Our target was nucleoside 2-deoxyribosyltransferase from Campylobacterales.

Target sequence: MPTGYSFKKNEVFIGMQFKDMDDIYEVLKKSCEENGLNATRVDELVNAGSIIDDIEKLIEEAEFIIIDLSHSNPNVYYELGYAFGAENRAEDILLLAKEGTELHFDVKHRRVLFYKDAYDLQKQLKAKLPKFIEDGRK

Starting nanobody, numbered sequentially along the chain: QVQLVESGGGLVRTGGSLRLSCAASGSDVSIVIAKWYRQAPGLQREWIATITRSGRTEYASSVEGRFTGSRENEETVYLYLNNLEPEDTAVYYCEVFIYETFTIYWGQGTQVTVSS

A model of the two together, with the target as the first chain:
Amino acid sequence: MPTGYSFKKNEVFIGMQFKDMDDIYEVLKKSCEENGLNATRVDELVNAGSIIDDIEKLIEEAEFIIIDLSHSNPNVYYELGYAFGAENRAEDILLLAKEGTELHFDVKHRRVLFYKDAYDLQKQLKAKLPKFIEDGRK
Amino acid sequence: QVQLVESGGGLVRTGGSLRLSCAASGSDVSIVIAKWYRQAPGLQREWIATITRSGRTEYASSVEGRFTGSRENEETVYLYLNNLEPEDTAVYYCEVFIYETFTIYWGQGTQVTVSS
């Protein structure tokens, strides 16, 4: 059954560590734009309201969620747990990690797209993002 | 443990300027969203500015054009207060979201007093 949330079509939430990840974020934004999607990371929230409420709403309302697990940051795993709290979203979540990233046991049964660098990620997303979108919209 | 240090408040004359600073102490933290609020005696706390790591800014209409927020680095943000008026007298607070702790932090406030 659907979660009962009204998803914002074409909106993508990006969860990732910020430090040293600017090139990866730019690739994600551009790859999403090339597929008609609008990618938003939490640092694009400018509203006057509660920061935490706005972040949670952003995650709940996004049609798709992309989570980068690189650096094994515990707070990225927190965002992942929040997103997976609605089990109907498994097809709406794309997991990424740089090659060599040690994955937490909770995500080892999940499909993770491993990439070497920003250029490799761009190439892989060009090939794989359209199918991910199609699958999530079924 | 992350703590915020606010500074830069003080007494200035009407038309003067101040720079407020909000700095996060702690190892390897990034201020992702910073918001500035103020509270004058007897009034409700008022949101006045948002500055994000991506460089986006938004201001309350009461301060737009006079106040400018900026980001110095991962741990420090500024609020430039220009053309100050007595009505700007308040305690100014910063509220920051830090991704590494996924938590909101508030500073203790810094007093700004604008005299005629």

Every structure and binding outcome I describe was computed, not measured.

## Mutant 1

With glycine in place of the nanobody's Thr52, the predicted binding outlook was negative. This CDR2 threonine had rested against target Asp43 and hydrogen-bonded to its backbone. Without it the binder could not be placed reliably, suggesting that the starting design needed that support.

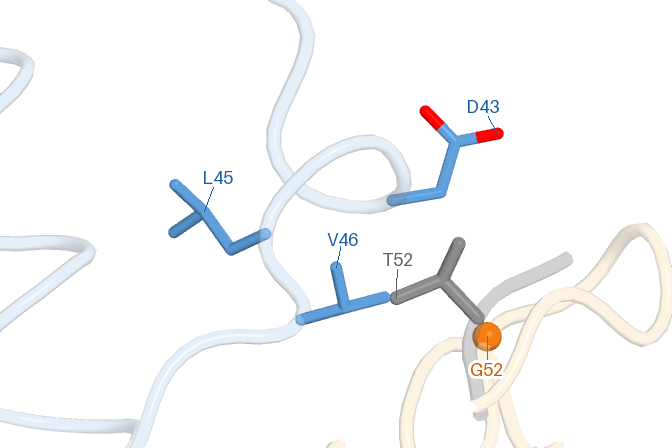
Glycine (orange) in place of Thr52 (gray), with target Asp43, Leu45 and Val46 (blue). Throughout, dashed lines are the polar contacts of just the one model drawn; the discussion ignores those that don't recur across predictions.

## Mutant 2

For isoleucine in place of Tyr99 and histidine in place of Phe102, the prediction was a loss of affinity. In CDR3, Tyr99 had contacted target Met16, Gln17, Phe18, Val76 and Glu79, while Phe102 lay against Asn75, Tyr78 and Glu79. No dependable pose emerged, and I cannot blame either mutation alone.

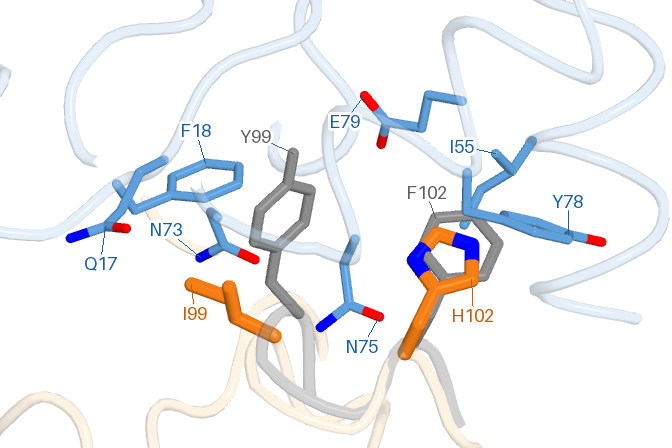
Isoleucine 99 and histidine 102 on the incumbent's pose, near target Phe18, Tyr78 and Glu79.

## Mutant 3

Here was the call for lysine in place of Arg56: predicted binding was flat. Lysine kept this CDR2 position against target Glu44 and Val46 but lost the hydrogen bond to Glu44's backbone, while binder Tyr99 gained contact with target Asn75. That bond seemed dispensable, and the starting design remained the incumbent.

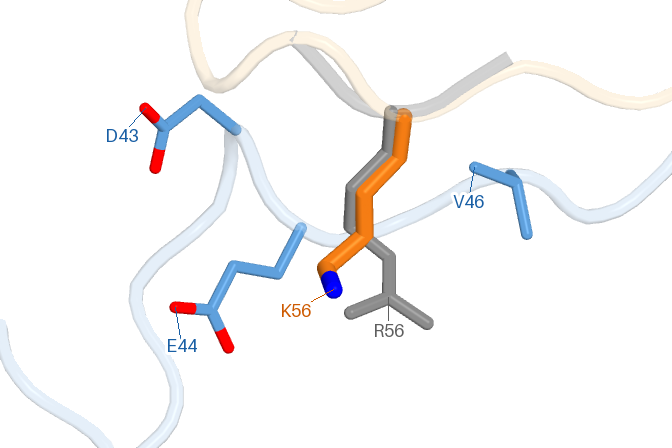
Lysine in place of Arg56, beside target Asp43, Glu44 and Val46.

## Mutant 4

The bottom line on isoleucine in place of Thr101 was poorer predicted binding. This CDR3 threonine had only grazed target Asn75, yet the mutant had no reliable pose. The contacts did not explain why.

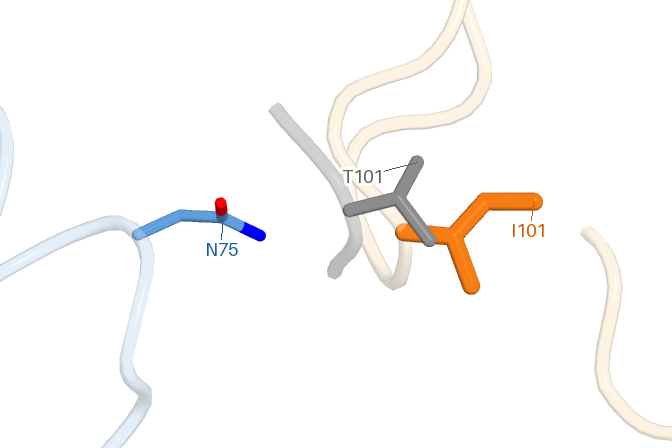
Isoleucine in place of Thr101, near target Asn75.

## Mutant 5

The computed guess was that asparagine in place of Arg56 left binding unchanged. Asparagine still touched target Val46 and hydrogen-bonded to Glu44's backbone, and binder Arg53 gained a bond to the backbone of target Phe18. Position 56 apparently needed no positive charge, though the arginine stayed.

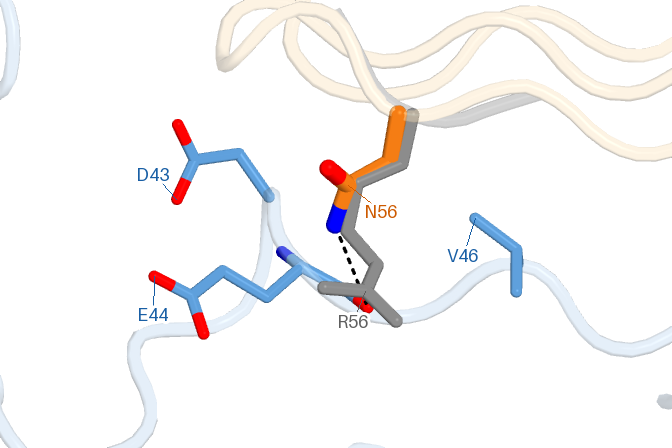
Asparagine in place of Arg56, beside target Asp43, Glu44 and Val46.

## Mutant 6

With glutamine in place of Glu95, the modelled outlook for binding was unfavorable. The glutamate had packed against target Ile51 from CDR3, and the mutant's placement was uncertain. These side chains are similar in size, so I suspect the charge mattered, although that contact did not show how.

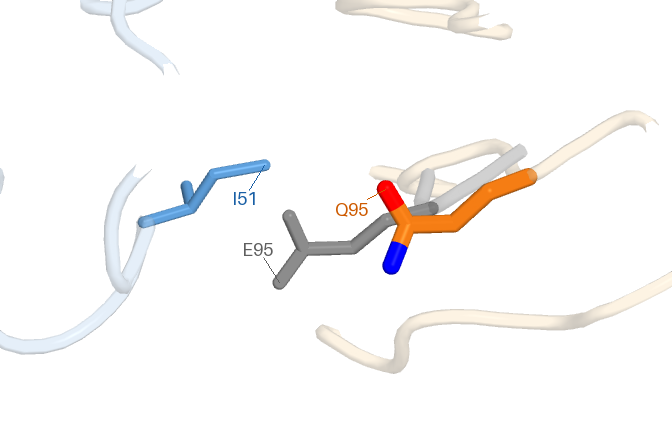
Glutamine in place of Glu95, near target Ile51.

## Mutant 7

For lysine in place of Thr57, the prediction was no change in affinity. This CDR2 threonine had merely brushed target Val46, and lysine found no steady partner, as one might expect at an interface's edge. Binder Ile33 and Glu95 lost contact with target Leu45 and Ile51, respectively. The mutation was not kept.

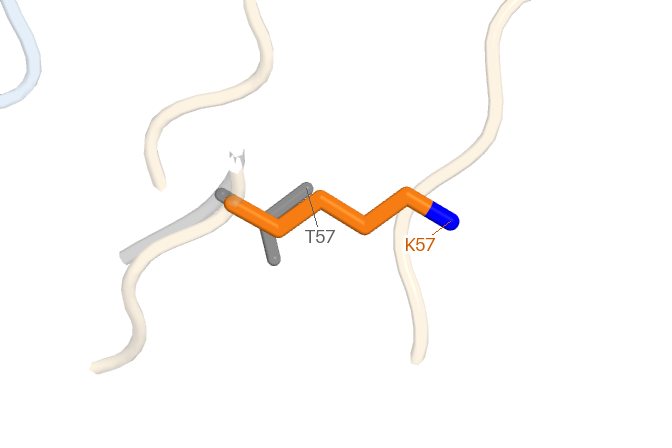
Lysine in place of Thr57, with no target residue close enough to draw.

## Mutant 8

The call for isoleucine in place of both Phe97 and Phe102 was that predicted binding went down. In CDR3, Phe97 had covered the hydrophobic target residues Ile51, Ile52 and Ile55, while Phe102 met target Asn75, Tyr78 and Glu79. No convincing pose remained, so hydrophobicity alone probably could not replace at least one of the rings.

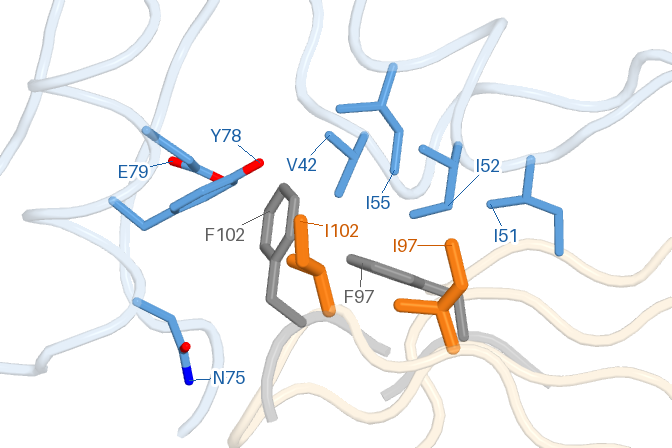
Isoleucines 97 and 102 on the incumbent's pose, near target Ile51, Ile55 and Tyr78.

## Mutant 9

Glycine in place of Lys35, with leucine in place of Phe97, came down to poorer predicted binding. From CDR1, Lys35 had hydrogen-bonded to the backbone of target Asn47, Ala48 and Gly49. Glycine has no side chain to do that, and leucine offers the target's isoleucines less surface. Either loss could explain why the pose became unreliable.

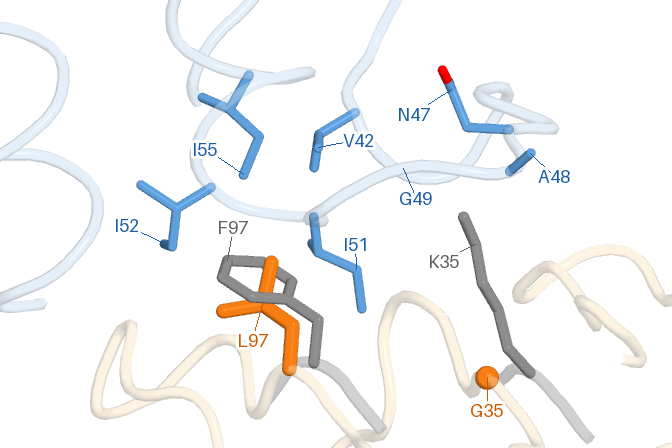
Glycine 35 and leucine 97, near target Asn47, Ala48, Gly49 and Ile51.

## Mutant 10

Glutamine in place of Tyr99 was expected to weaken binding. Besides packing broadly, the tyrosine had hydrogen-bonded to target Glu79 and the backbone of Met16. Glutamine can form hydrogen bonds too, yet it gave no trustworthy pose, which suggested that the ring mattered. The starting design was still the incumbent.

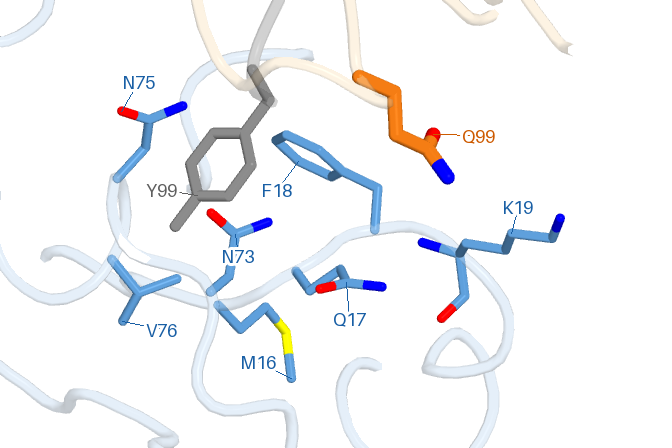
Glutamine in place of Tyr99, near target Met16, Gln17, Phe18 and Val76.

## Mutant 11

With tyrosine in place of Phe102, the predicted binding outlook was positive. The ring stayed against target Asn75, Tyr78 and Glu79 and added a hydrogen bond to Glu79, a plausible source of the gain, since a hydroxyl pairs well with a carboxylate. Binder Tyr99 picked up packing with target Asn75, giving up Gln17 and the bond to Met16. This mutant became the incumbent.

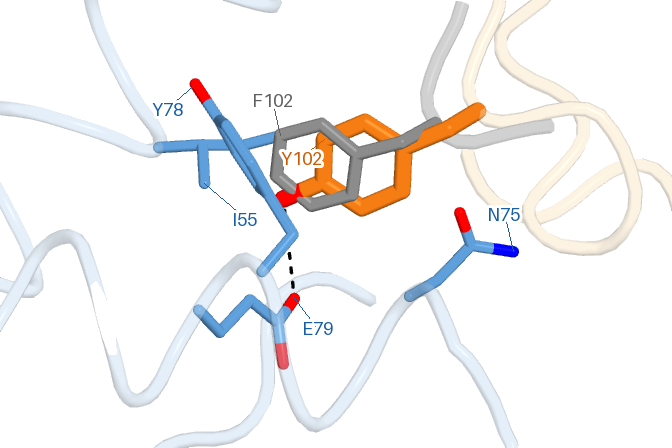
Tyrosine in place of Phe102, with target Ile55, Asn75, Tyr78 and Glu79.

## Mutant 12

For asparagine in place of Glu58 and aspartate in place of Glu100, the prediction was a gain of affinity. In CDR2, Asn58 kept the contact with target Val46 and added a hydrogen bond to its backbone. In CDR3, Asp100 bonded through its own backbone to target Asn75, which the incumbent's glutamate had scarcely touched. Either shorter side chain may have helped, and both were carried forward.

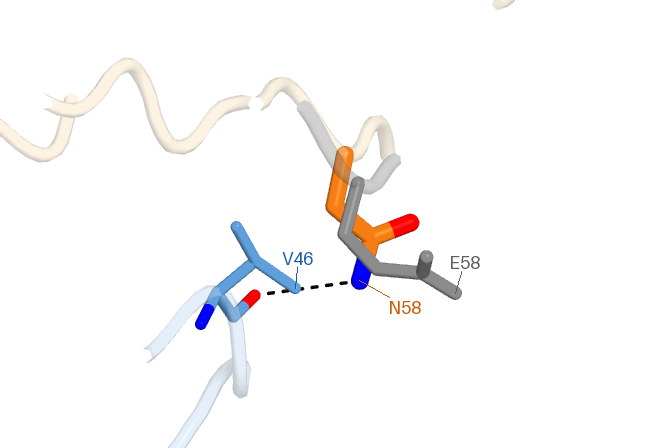
Asparagine in place of Glu58, beside target Val46.

## Mutant 13

Here was the call for arginine in place of Tyr99: predicted binding was sharply down. The incumbent's tyrosine nestled among target Phe18, Asn75, Val76 and Glu79. Arginine could in principle pair with that glutamate, but no credible pose emerged, perhaps because this partly hydrophobic site suited a neutral ring.

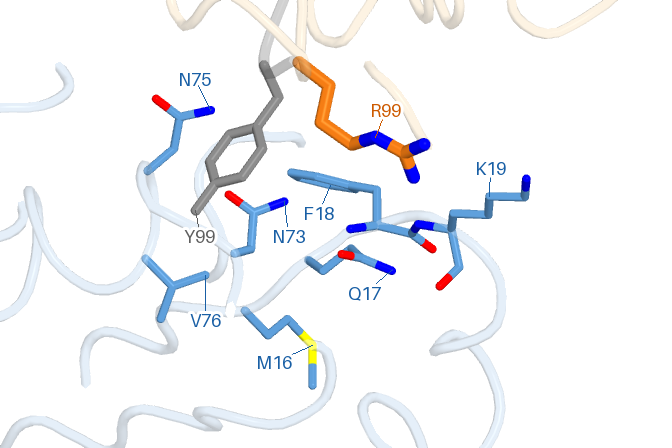
Arginine 99 on the incumbent's pose, near target Phe18, Asn75 and Val76.

## Mutant 14

The bottom line on lysine in place of Arg56, now in the updated incumbent, was that predicted binding was unaffected. Here arginine had formed a salt bridge with target Glu44 as well as the backbone bond. Lysine lost both but packed against target Glu44 and Val46, which apparently sufficed. The incumbent stood.

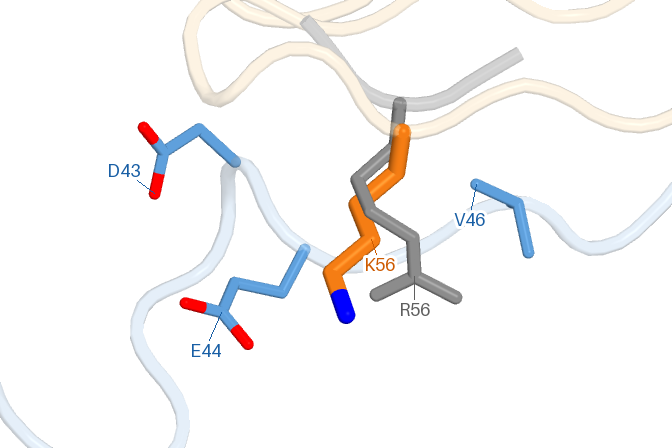
Lysine in place of Arg56, with target Asp43, Glu44 and Val46.

## Mutant 15

The computed guess was that histidine in place of Ser54 greatly weakened binding. This CDR2 serine had sat against target Asp43 and hydrogen-bonded with it, whereas histidine only skimmed Arg41 and Asp43. Binder Thr52 also lost its hold on Asp43, and binder Arg56 lost its salt bridge. The ring was probably too bulky, and new contacts, including a salt bridge from binder Lys35 to target Asp54, did not compensate.

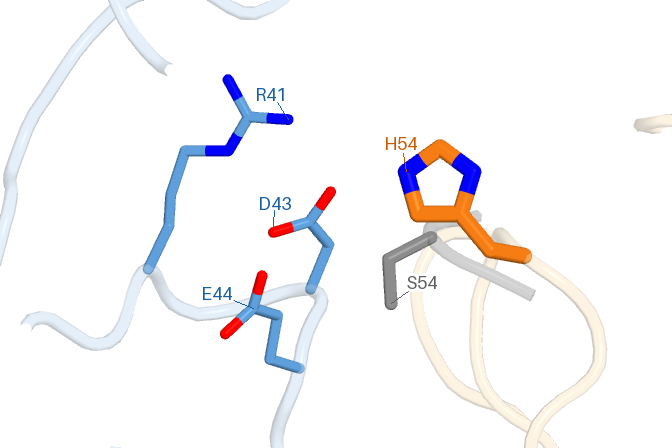
Histidine in place of Ser54, near target Arg41, Asp43 and Glu44.

## Mutant 16

With lysine in place of both Val32 and Tyr99, the predicted binding outlook was strongly negative. Val32, in CDR1, had leaned on target Phe18, Val42 and Asp43, and the mutant could not be placed with confidence. Two charges near Phe18 may have been costly, though losing the tyrosine could have been enough.

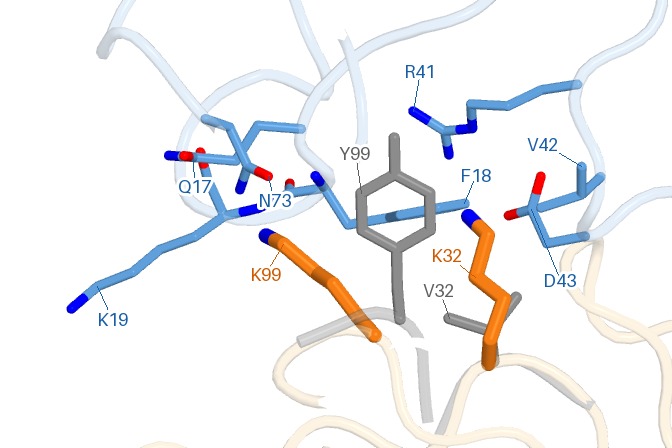
Lysines 32 and 99 on the incumbent's pose, near target Phe18, Val42 and Asp43.

## Mutant 17

For glycine in place of Thr52, the prediction this time was a gain of affinity. Glycine gave up threonine's hydrogen bond to target Asp43 and only brushed Asp43 and Val46. Binder Thr50 took over from Lys35 in bonding to the backbone of target Asn47, while binder Lys35 and Phe97 gained packing with target Ala48 and Val42, respectively.

Remember that this same mutation had hurt the starting design. Perhaps the intervening mutations secured the interface enough for CDR2 to settle differently. This mutant became the incumbent.

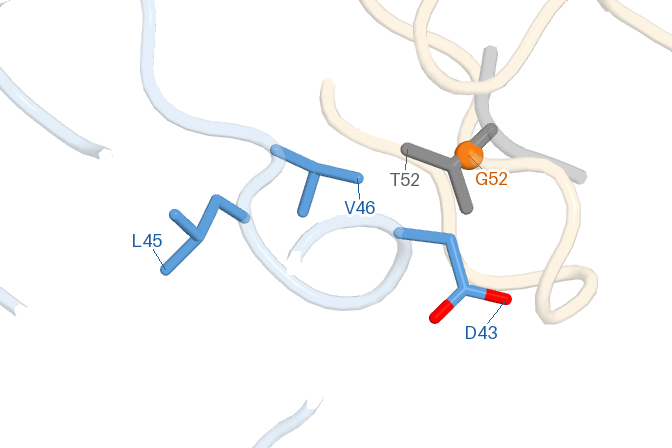
Glycine in place of Thr52, near target Asp43, Leu45 and Val46.

## What the predictions favored

That last mutant was the best overall, with a confidently modelled interface and far better predicted binding than the start. It carried Gly52, Asn58, Asp100 and Tyr102.

Final sequence: QVQLVESGGGLVRTGGSLRLSCAASGSDVSIVIAKWYRQAPGLQREWIATIGRSGRTNYASSVEGRFTGSRENEETVYLYLNNLEPEDTAVYYCEVFIYDTYTIYWGQGTQVTVSS

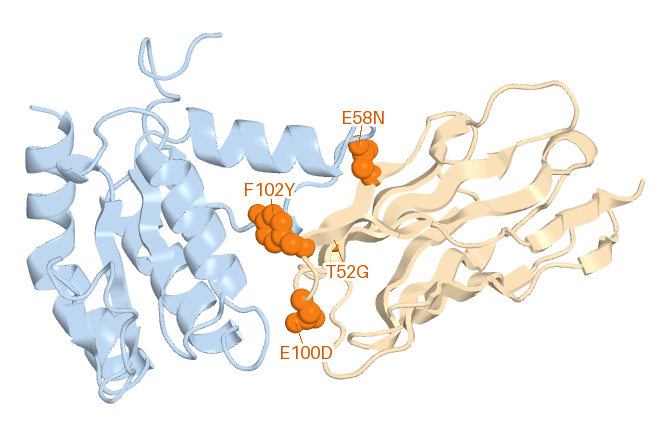
The final complex, with the target pale blue, the binder pale orange and the changed side chains as orange spheres.

So what did this target want? The predictions favored aromatic rings in CDR3: Tyr99 between target Phe18 and Glu79, Tyr102 hydrogen-bonding to that same glutamate, and probably Phe97 over target Ile51, Ile52 and Ile55. In CDR1, Val32 supplied hydrophobic packing and Lys35 reached the target's backbone, although these, like Phe97, were never changed alone.

Along the target loop around Val46, they favored compact polar binder residues that could bond to backbone: Ser54 to target Asp43, and possibly Asn58 to Val46. Glycine at binder position 52 helped only with the other retained mutations present, while positions 56 and 57 tolerated the substitutions tried.

They argued against flexible polar or charged replacements for the binder's Tyr99, bulk at 54, glutamine at 95 and isoleucine at 101.